The target is a copper chaperone from Cyclonatronum.

Target sequence: MEDTINIRVEGMTCDGCSSRLKKQLEKHPQIQKAEVDHVNGIAMIAGEVTEAMVAEIVEATGFTYKGPDVVN

Starting nanobody (VHH), numbered sequentially along the chain: QVQLQESGGGLVMTGGSLRLSCAVSGRALIRYVIAWFRQAPGKEREFVSGMNWMLGTTYSADSVKDRFTISRDKTKNTVYLQMNSLKPEDTAVYYCAAAEVGYRSRTDDRNYYAYWGQGTQVTVSS

Folding the sequences together gives this model.
Amino acid sequence: MEDTINIRVEGMTCDGCSSRLKKQLEKHPQIQKAEVDHVNGIAMIAGEVTEAMVAEIVEATGFTYKGPDVVN
Amino acid sequence: QVQLQESGGGLVMTGGSLRLSCAVSGRALIRYVIAWFRQAPGKEREFVSGMNWMLGTTYSADSVKDRFTISRDKTKNTVYLQMNSLKPEDTAVYYCAAAEVGYRSRTDDRNYYAYWGQGTQVTVSS
């Protein structure tokens, strides 16, 4: 079973922002795959990941981490 | 609301192939897992294969992972199940199901899924 974190991200305004964040996330050896959607301000990250780890990468990339994208 | 419509079922000989389709409408799929389940007469509905729509990652039951492949077409909002090397025990009604992804996903648990299609019959003859 795959561990996945869904997060909210602010500050992304275009496809270039989504691509840059995806690339930075996927550089991490514990991240298997990431997809980023700037229109909805979310990212999904698969791998051996923690909230703290993904938050650091988001902030270092220049965007704002806004917490888990929880449903219910 | 998420609406699911299966198609592609039918009668096929042992060893044959079928491709099932699940057309999804009503909402953008960005936060969804789409999965196939099946139910043979007298049995409980069981997980077959599932996909995280946004990530494109897939999960399949051990009994089918060498023979069935789940895929998607983003432009058509459609998920496919390619079934090869079919056996009589694959005979069942196949259901497409959808669930919104939370912090953690449980793709093989039928109780996780809130939305279900009507089903399409697959019959594999000897």
């Amino acid at each position: 079973m795959e561990d996945t974190i869904n997060i909210r991200v602010e500050g992304m305004t275009c496809d270039g922002c989504s691509s840059r964040l995806k690339k930075q996330l996927e550089k991490h050896p514990q991240i298997q795959k990431a997809e980023v959607d700037h229109v909805n301000g979310i990212a999904m990250i698969a791998g051996e990941v923690t909230e703290a780890m993904v938050a650091e990468i988001v902030e270092a990339t220049g965007f704002t981490y806004k917490g888990p994208d929880v449903v219910n | 609301q998420v609406q699911l419509q299966e198609s592609g079922g039918g009668l096929v000989m042992t060893g044959g192939s079928l491709r099932l389709s699940c057309a999804v409408s009503g909402r953008a799929l960005i936060r969804y897992v789409i999965a196939w389940f099946r139910q043979a007469p007298g049995k409980e509905r069981e997980f077959v294969s599932g996909m995280n729509w946004m990530l494109g990652t897939t999960y399949s039951a051990d009994s089918v992972k060498d023979r069935f492949t789940i895929s998607r077409d983003k432009t058509k909002n459609t998920v496919y199940l390619q079934m090869n090397s079919l056996k009589p025990e694959d005979t069942a009604v196949y259901y497409c199901a959808a669930a919104e992804v939370g912090y953690r996903s449980r793709t093989d648990d039928r109780n996780y899924y809130a939305y279900w299609g009507q089903g399409t019959q697959v019959t594999v003859s000897s």

All structures and binding outcomes here are predictions from modelled complexes of target and binder, not measurements.

For the L55K mutant, predicted affinity declines relative to the starting design, which serves as the parent. The binder's Leu55, in CDR2, rests against target Thr4, Ala34, Glu35 and Met44, and its backbone hydrogen-bonds to target Lys33. With lysine there, the complex cannot be modelled reliably. A charged tip probably suits this partly nonpolar patch poorly.

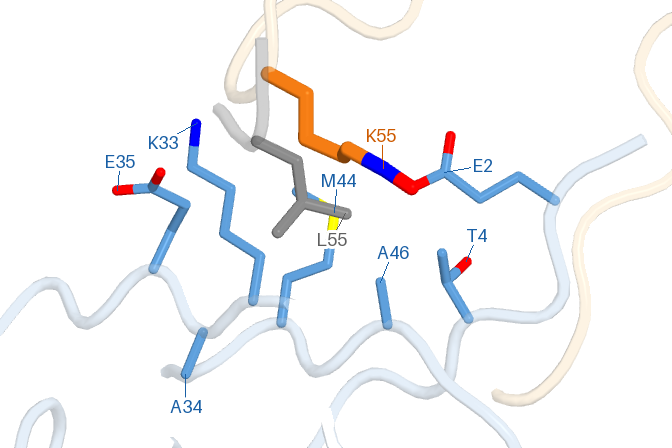
L55K near target Thr4, Glu35 and Met44, with the old side chain gray, the new one orange and target residues blue. These views use one predicted model apiece and draw its polar contacts as dashes; some don't hold up in repeat predictions, and the text doesn't count them.

Once I30D is introduced, the modelled interaction weakens. The binder's Ile30, in CDR1, lies against target Asp37 and Ile42, whereas the mutant finds no dependable placement. Aspartate likely gives up a hydrophobic contact while bringing two negative charges together.

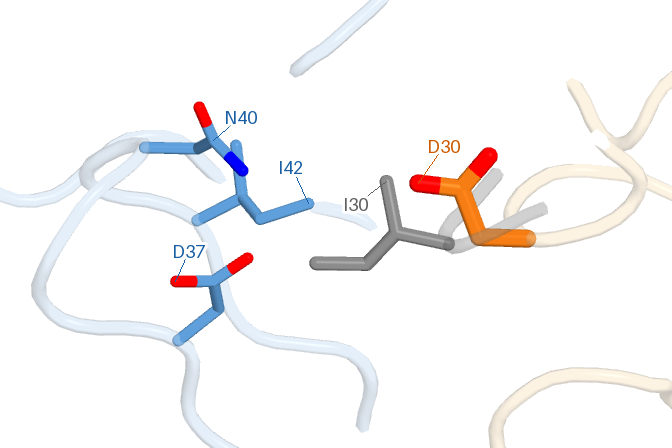
I30D beside target Asp37, Asn40 and Ile42.

The Y103L mutant is predicted to bind more loosely than the parent. In CDR3, the binder's Tyr103 leans on target Ile5 and Pro68; with leucine, the binding geometry becomes uncertain. Since leucine is also hydrophobic, the size or flat shape of the ring may matter.

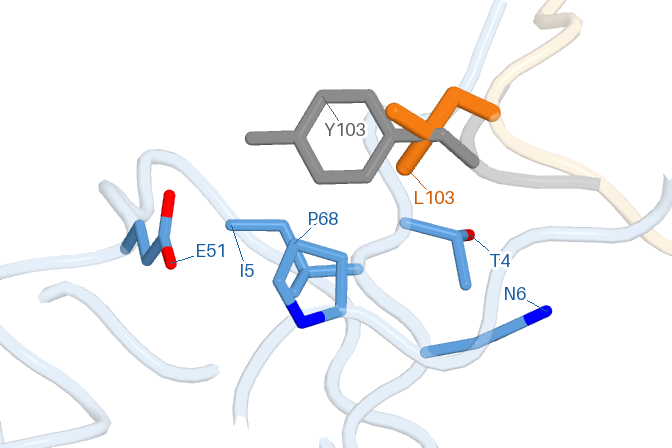
Y103L laid onto the parent's pose, with target Ile5, Asn6 and Pro68.

With L55G, computed binding deteriorates relative to the parent. Glycine removes the side chain that meets target Thr4, Ala34, Glu35 and Met44, and no convincing complex emerges. Lost packing and a floppier CDR2 could both contribute.

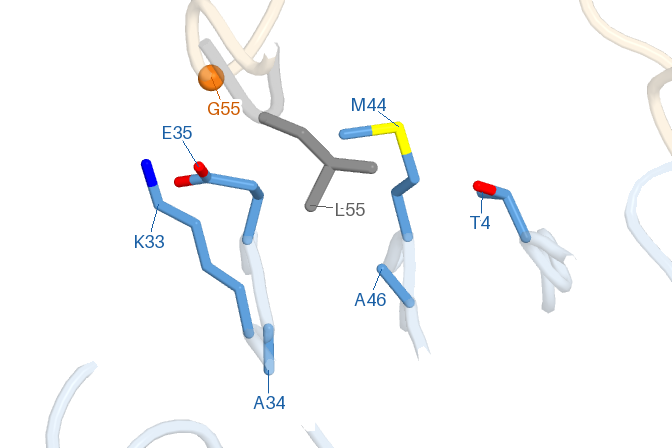
L55G with target Thr4, Ala34, Glu35 and Met44.

For the Y59H mutant, predicted affinity holds steady. The binder's Tyr59, in CDR2, touches and hydrogen-bonds to target Glu2, while histidine makes no lasting contact. That bond seems to be worth little, perhaps because water can replace it. The parent keeps its tyrosine.

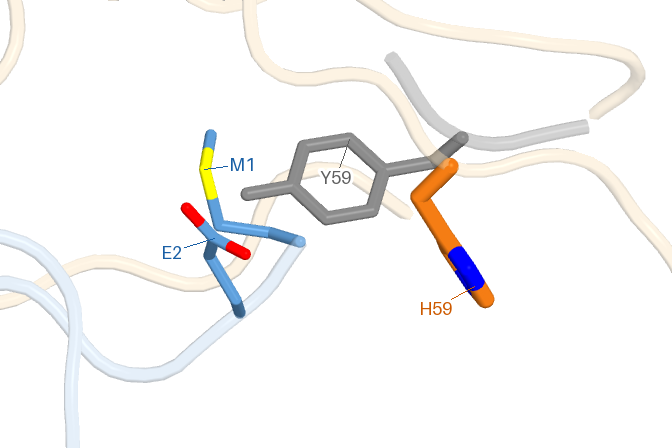
Y59H near target Met1 and Glu2.

Once G56E is introduced, the interaction is predicted to stay about as strong. The binder's Gly56, in CDR2, has no stable contact, and glutamate only grazes target Lys33. Opposite charges can be neighbors without forming a salt bridge, and the mutation is not kept.

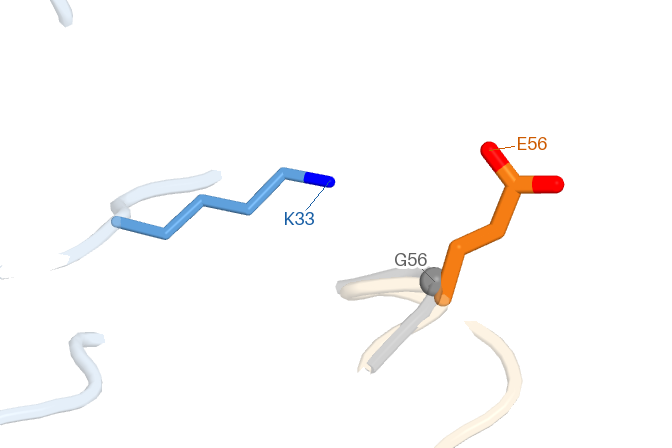
G56E beside target Lys33.

Y59F gives a binder expected to be about as tight as the parent, which stays unchanged. Phenylalanine lacks the hydroxyl, loses the hydrogen bond and just brushes target Glu2, again suggesting that this bond is dispensable.

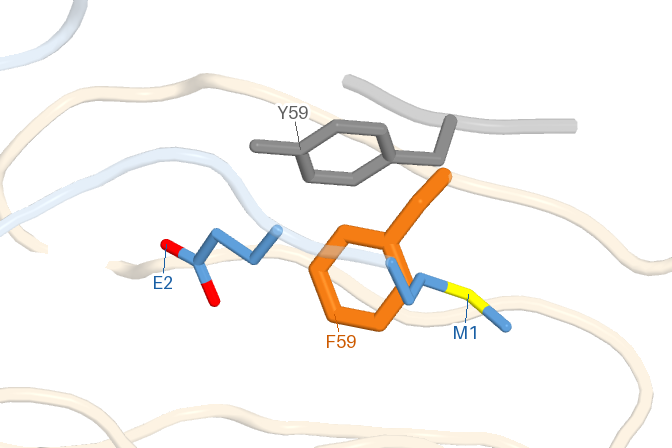
Y59F with target Met1 and Glu2.

With L55P, predicted binding falls below the parent's. Leucine offers both packing around target Met44 and a backbone hydrogen bond to target Lys33, and the proline mutant cannot be placed with confidence. Proline constrains the backbone and has no amide hydrogen, so it could disturb either interaction.

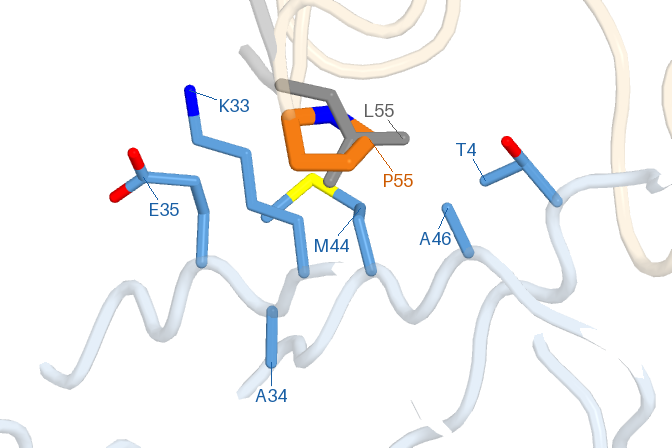
L55P among target Lys33, Ala34, Glu35 and Met44.

For the Y59D mutant, computed affinity is essentially level. Aspartate trades tyrosine's contacts with target Glu2 for a faint touch on target Met1, and the binder's Thr57 also loses its hydrogen bond and packing with that glutamate. The target's N-terminal tip therefore appears to contribute little. The parent stands.

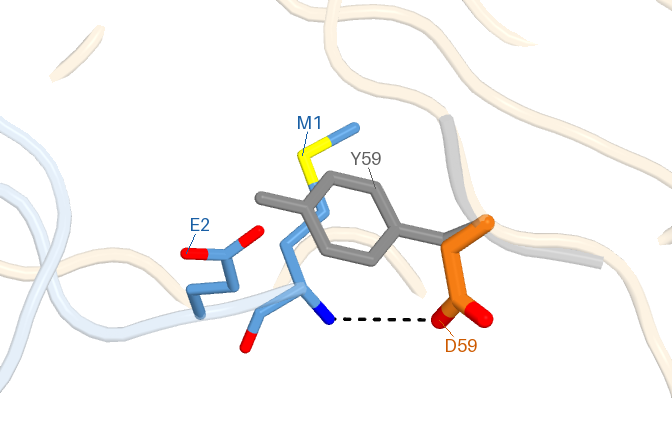
Y59D near target Met1 and Glu2.

Once E100R is introduced, the predicted interaction strengthens. The binder's Glu100, in CDR3, sits against target Val71; arginine preserves that contact and adds a salt bridge to target Asp69. Elsewhere, binder Val101 now meets target Asn6, while binder Thr57 stops packing against target Glu2. The charge reversal plausibly turns repulsion into attraction. This mutant becomes the parent.

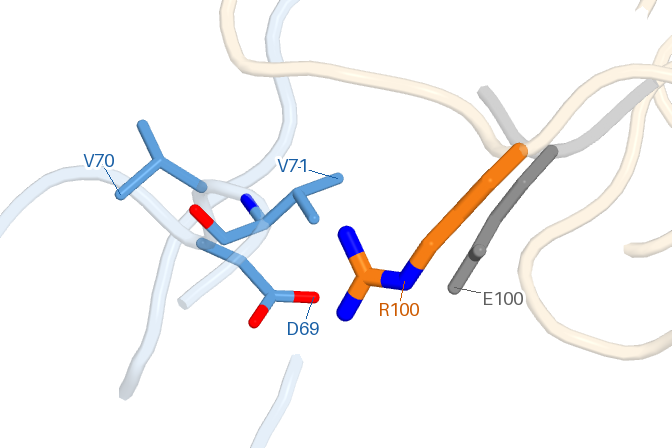
E100R with target Asp69, Val70 and Val71.

Made on this new parent, L55R is predicted to bind far more loosely. Leucine here nestles among target Thr4, Lys33, Ala34, Glu35 and Met44, but arginine leaves the complex without a trustworthy arrangement. As with lysine, a long, charged side chain seems a poor substitute for a compact hydrophobic one.

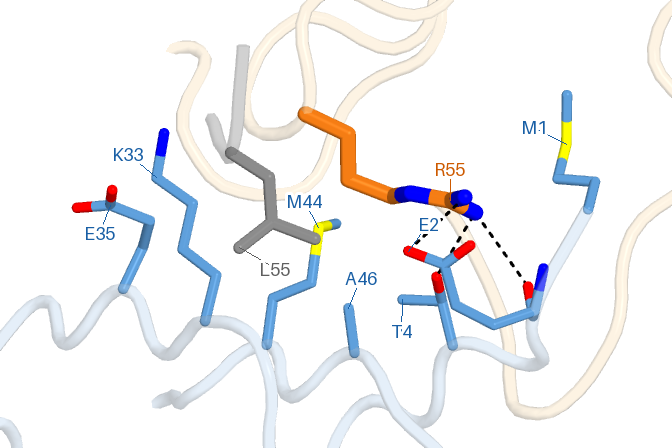
L55R near target Thr4, Lys33, Glu35 and Met44.

With T107I, modelled binding deteriorates relative to the parent. At this CDR3 position, threonine and isoleucine alike merely skim target Glu2, so the contacts do not explain the loss.

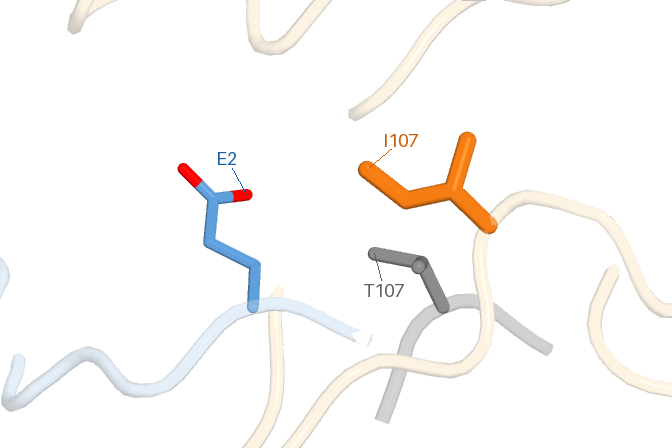
T107I beside target Glu2.

For the Y103S mutant, predicted affinity declines. The parent's Tyr103 packs against target Ile5 and Pro68 and shares a main-chain hydrogen bond with target Asn6, whereas serine scarcely reaches target Thr4. Binder Leu55, Val101 and Arg104 also lose their packing with target Lys33, Asn6 and Ile5, respectively. The ring may thus help seat the surrounding interface.

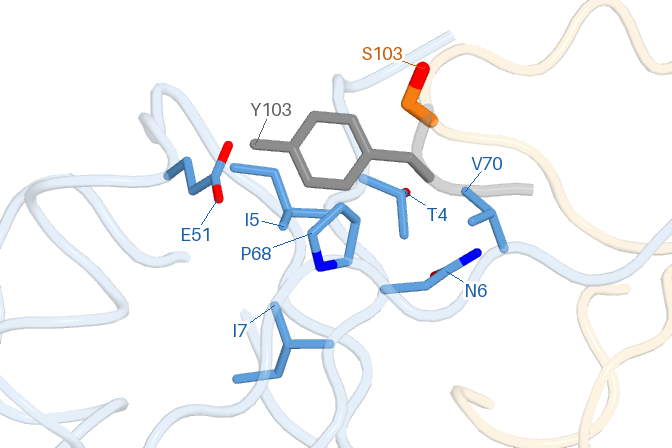
Y103S with target Thr4, Ile5, Asn6 and Pro68.

Once D108E is introduced, the computed interaction persists much as before. Neither aspartate nor the longer glutamate engages the target consistently from this CDR3 position, and the charge is the same. The mutation is not carried forward.

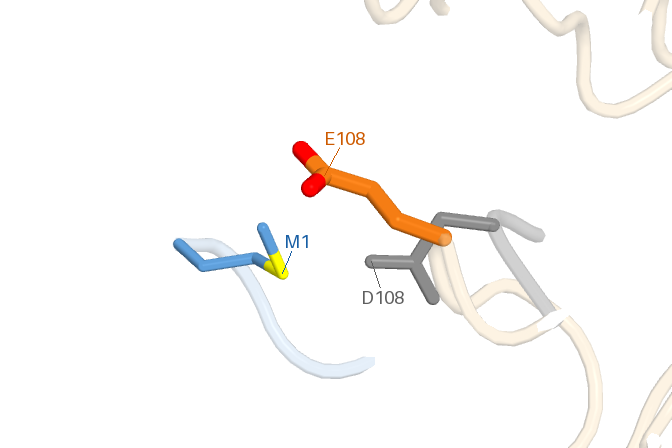
D108E with target Met1.

L55Y yields a far looser predicted binder than the parent. Leucine's fit against target Lys33, Ala34, Glu35 and Met44 gives way to an unresolved binding mode. Tyrosine is probably too bulky, which, alongside the glycine result, suggests that this site selects for size as well as hydrophobicity.

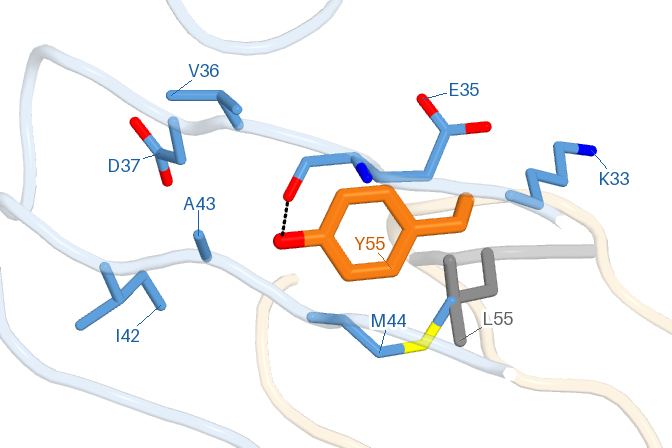
L55Y near target Lys33, Glu35, Ile42 and Met44.

With V33D, predicted binding improves greatly over the parent. Neither valine nor aspartate at this CDR1 position stays in touch with the target, and the gains appear in CDR3. Binder Gly102 forms main-chain hydrogen bonds with the backbone of target Asp69 and Val70, and binder Tyr103 extends its packing to target Ile7. Aspartate may favor a better-fitting CDR3 conformation, although the contacts do not show how. The parent now carries V33D+E100R.

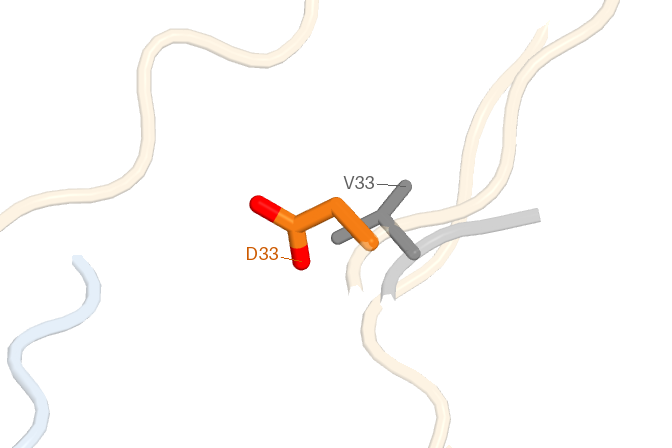
V33D, with no target residue close enough to be drawn.

For the Y103D mutant, predicted affinity drops sharply. The tyrosine being replaced spans target Ile5, Ile7 and Pro68, and the mutant has no well-defined bound position. A small, charged group is probably ill suited to this hydrophobic surface, where leucine and serine also fall short of the ring.

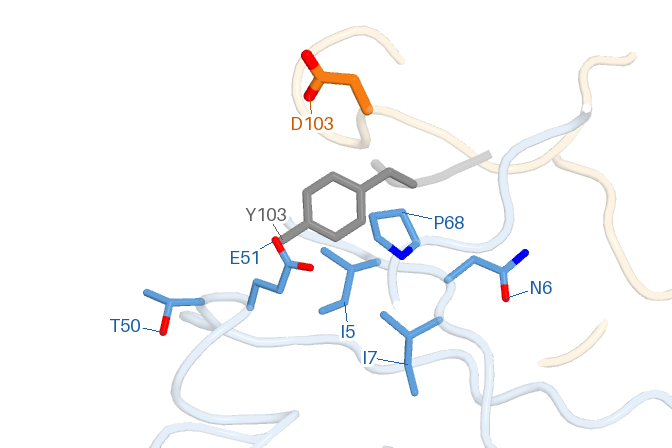
Y103D laid onto the parent's pose, with target Ile5, Ile7 and Pro68.

Once R104I is introduced, the modelled interaction weakens severely. The binder's Arg104, in CDR3, forms a salt bridge with target Asp3, lies along target Ile5 and hydrogen-bonds to the backbone of target Val49. Isoleucine only brushes target Thr4 and Ile5. Binder Val101 and Tyr103 also lose their packing with target Asn6 and Ile7, respectively, and binder Ser105 loses its main-chain bond to target Thr4. Arginine appears to anchor this whole stretch.

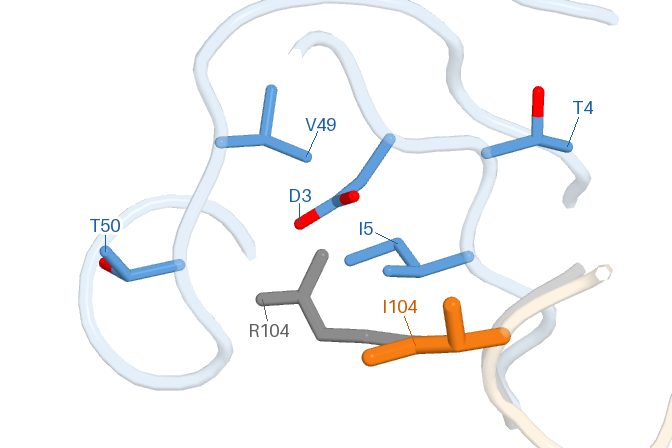
R104I with target Asp3, Thr4, Ile5 and Val49.

The best design overall is V33D+E100R, which has a confidently modelled interface and is predicted to bind far better than the start: QVQLQESGGGLVMTGGSLRLSCAVSGRALIRYDIAWFRQAPGKEREFVSGMNWMLGTTYSADSVKDRFTISRDKTKNTVYLQMNSLKPEDTAVYYCAAARVGYRSRTDDRNYYAYWGQGTQVTVSS

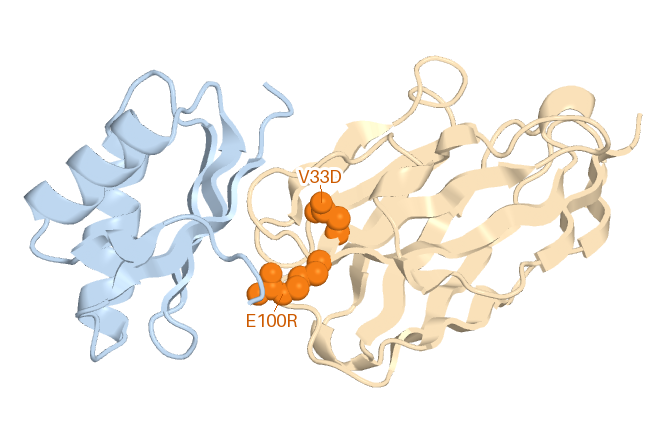
The whole V33D+E100R complex, with the target pale blue, the binder pale orange and the mutated side chains as orange spheres.

The predictions favor a binder whose CDR3 backbone pairs with target Thr4, Asn6, Asp69 and Val70. On that loop, they favor an aromatic Tyr103 over target Ile5, Ile7 and Pro68, and arginines at 100 and 104 facing target Asp69 and Asp3. Aspartate at binder position 33 is predicted to help, apparently indirectly. In the other loops, the preference is for medium-sized hydrophobic residues: binder Leu55 against target Met44, and binder Ile30 beside target Asp37. Binder Arg31 and Met54 also sit in the interface but are untested, while positions 56, 59 and 108 tolerate the mutations tried without gain. The predictions argue against positive charge, bulk, glycine or proline at binder position 55, aspartate at 30, loss of the ring at 103, and isoleucine at 104 or 107.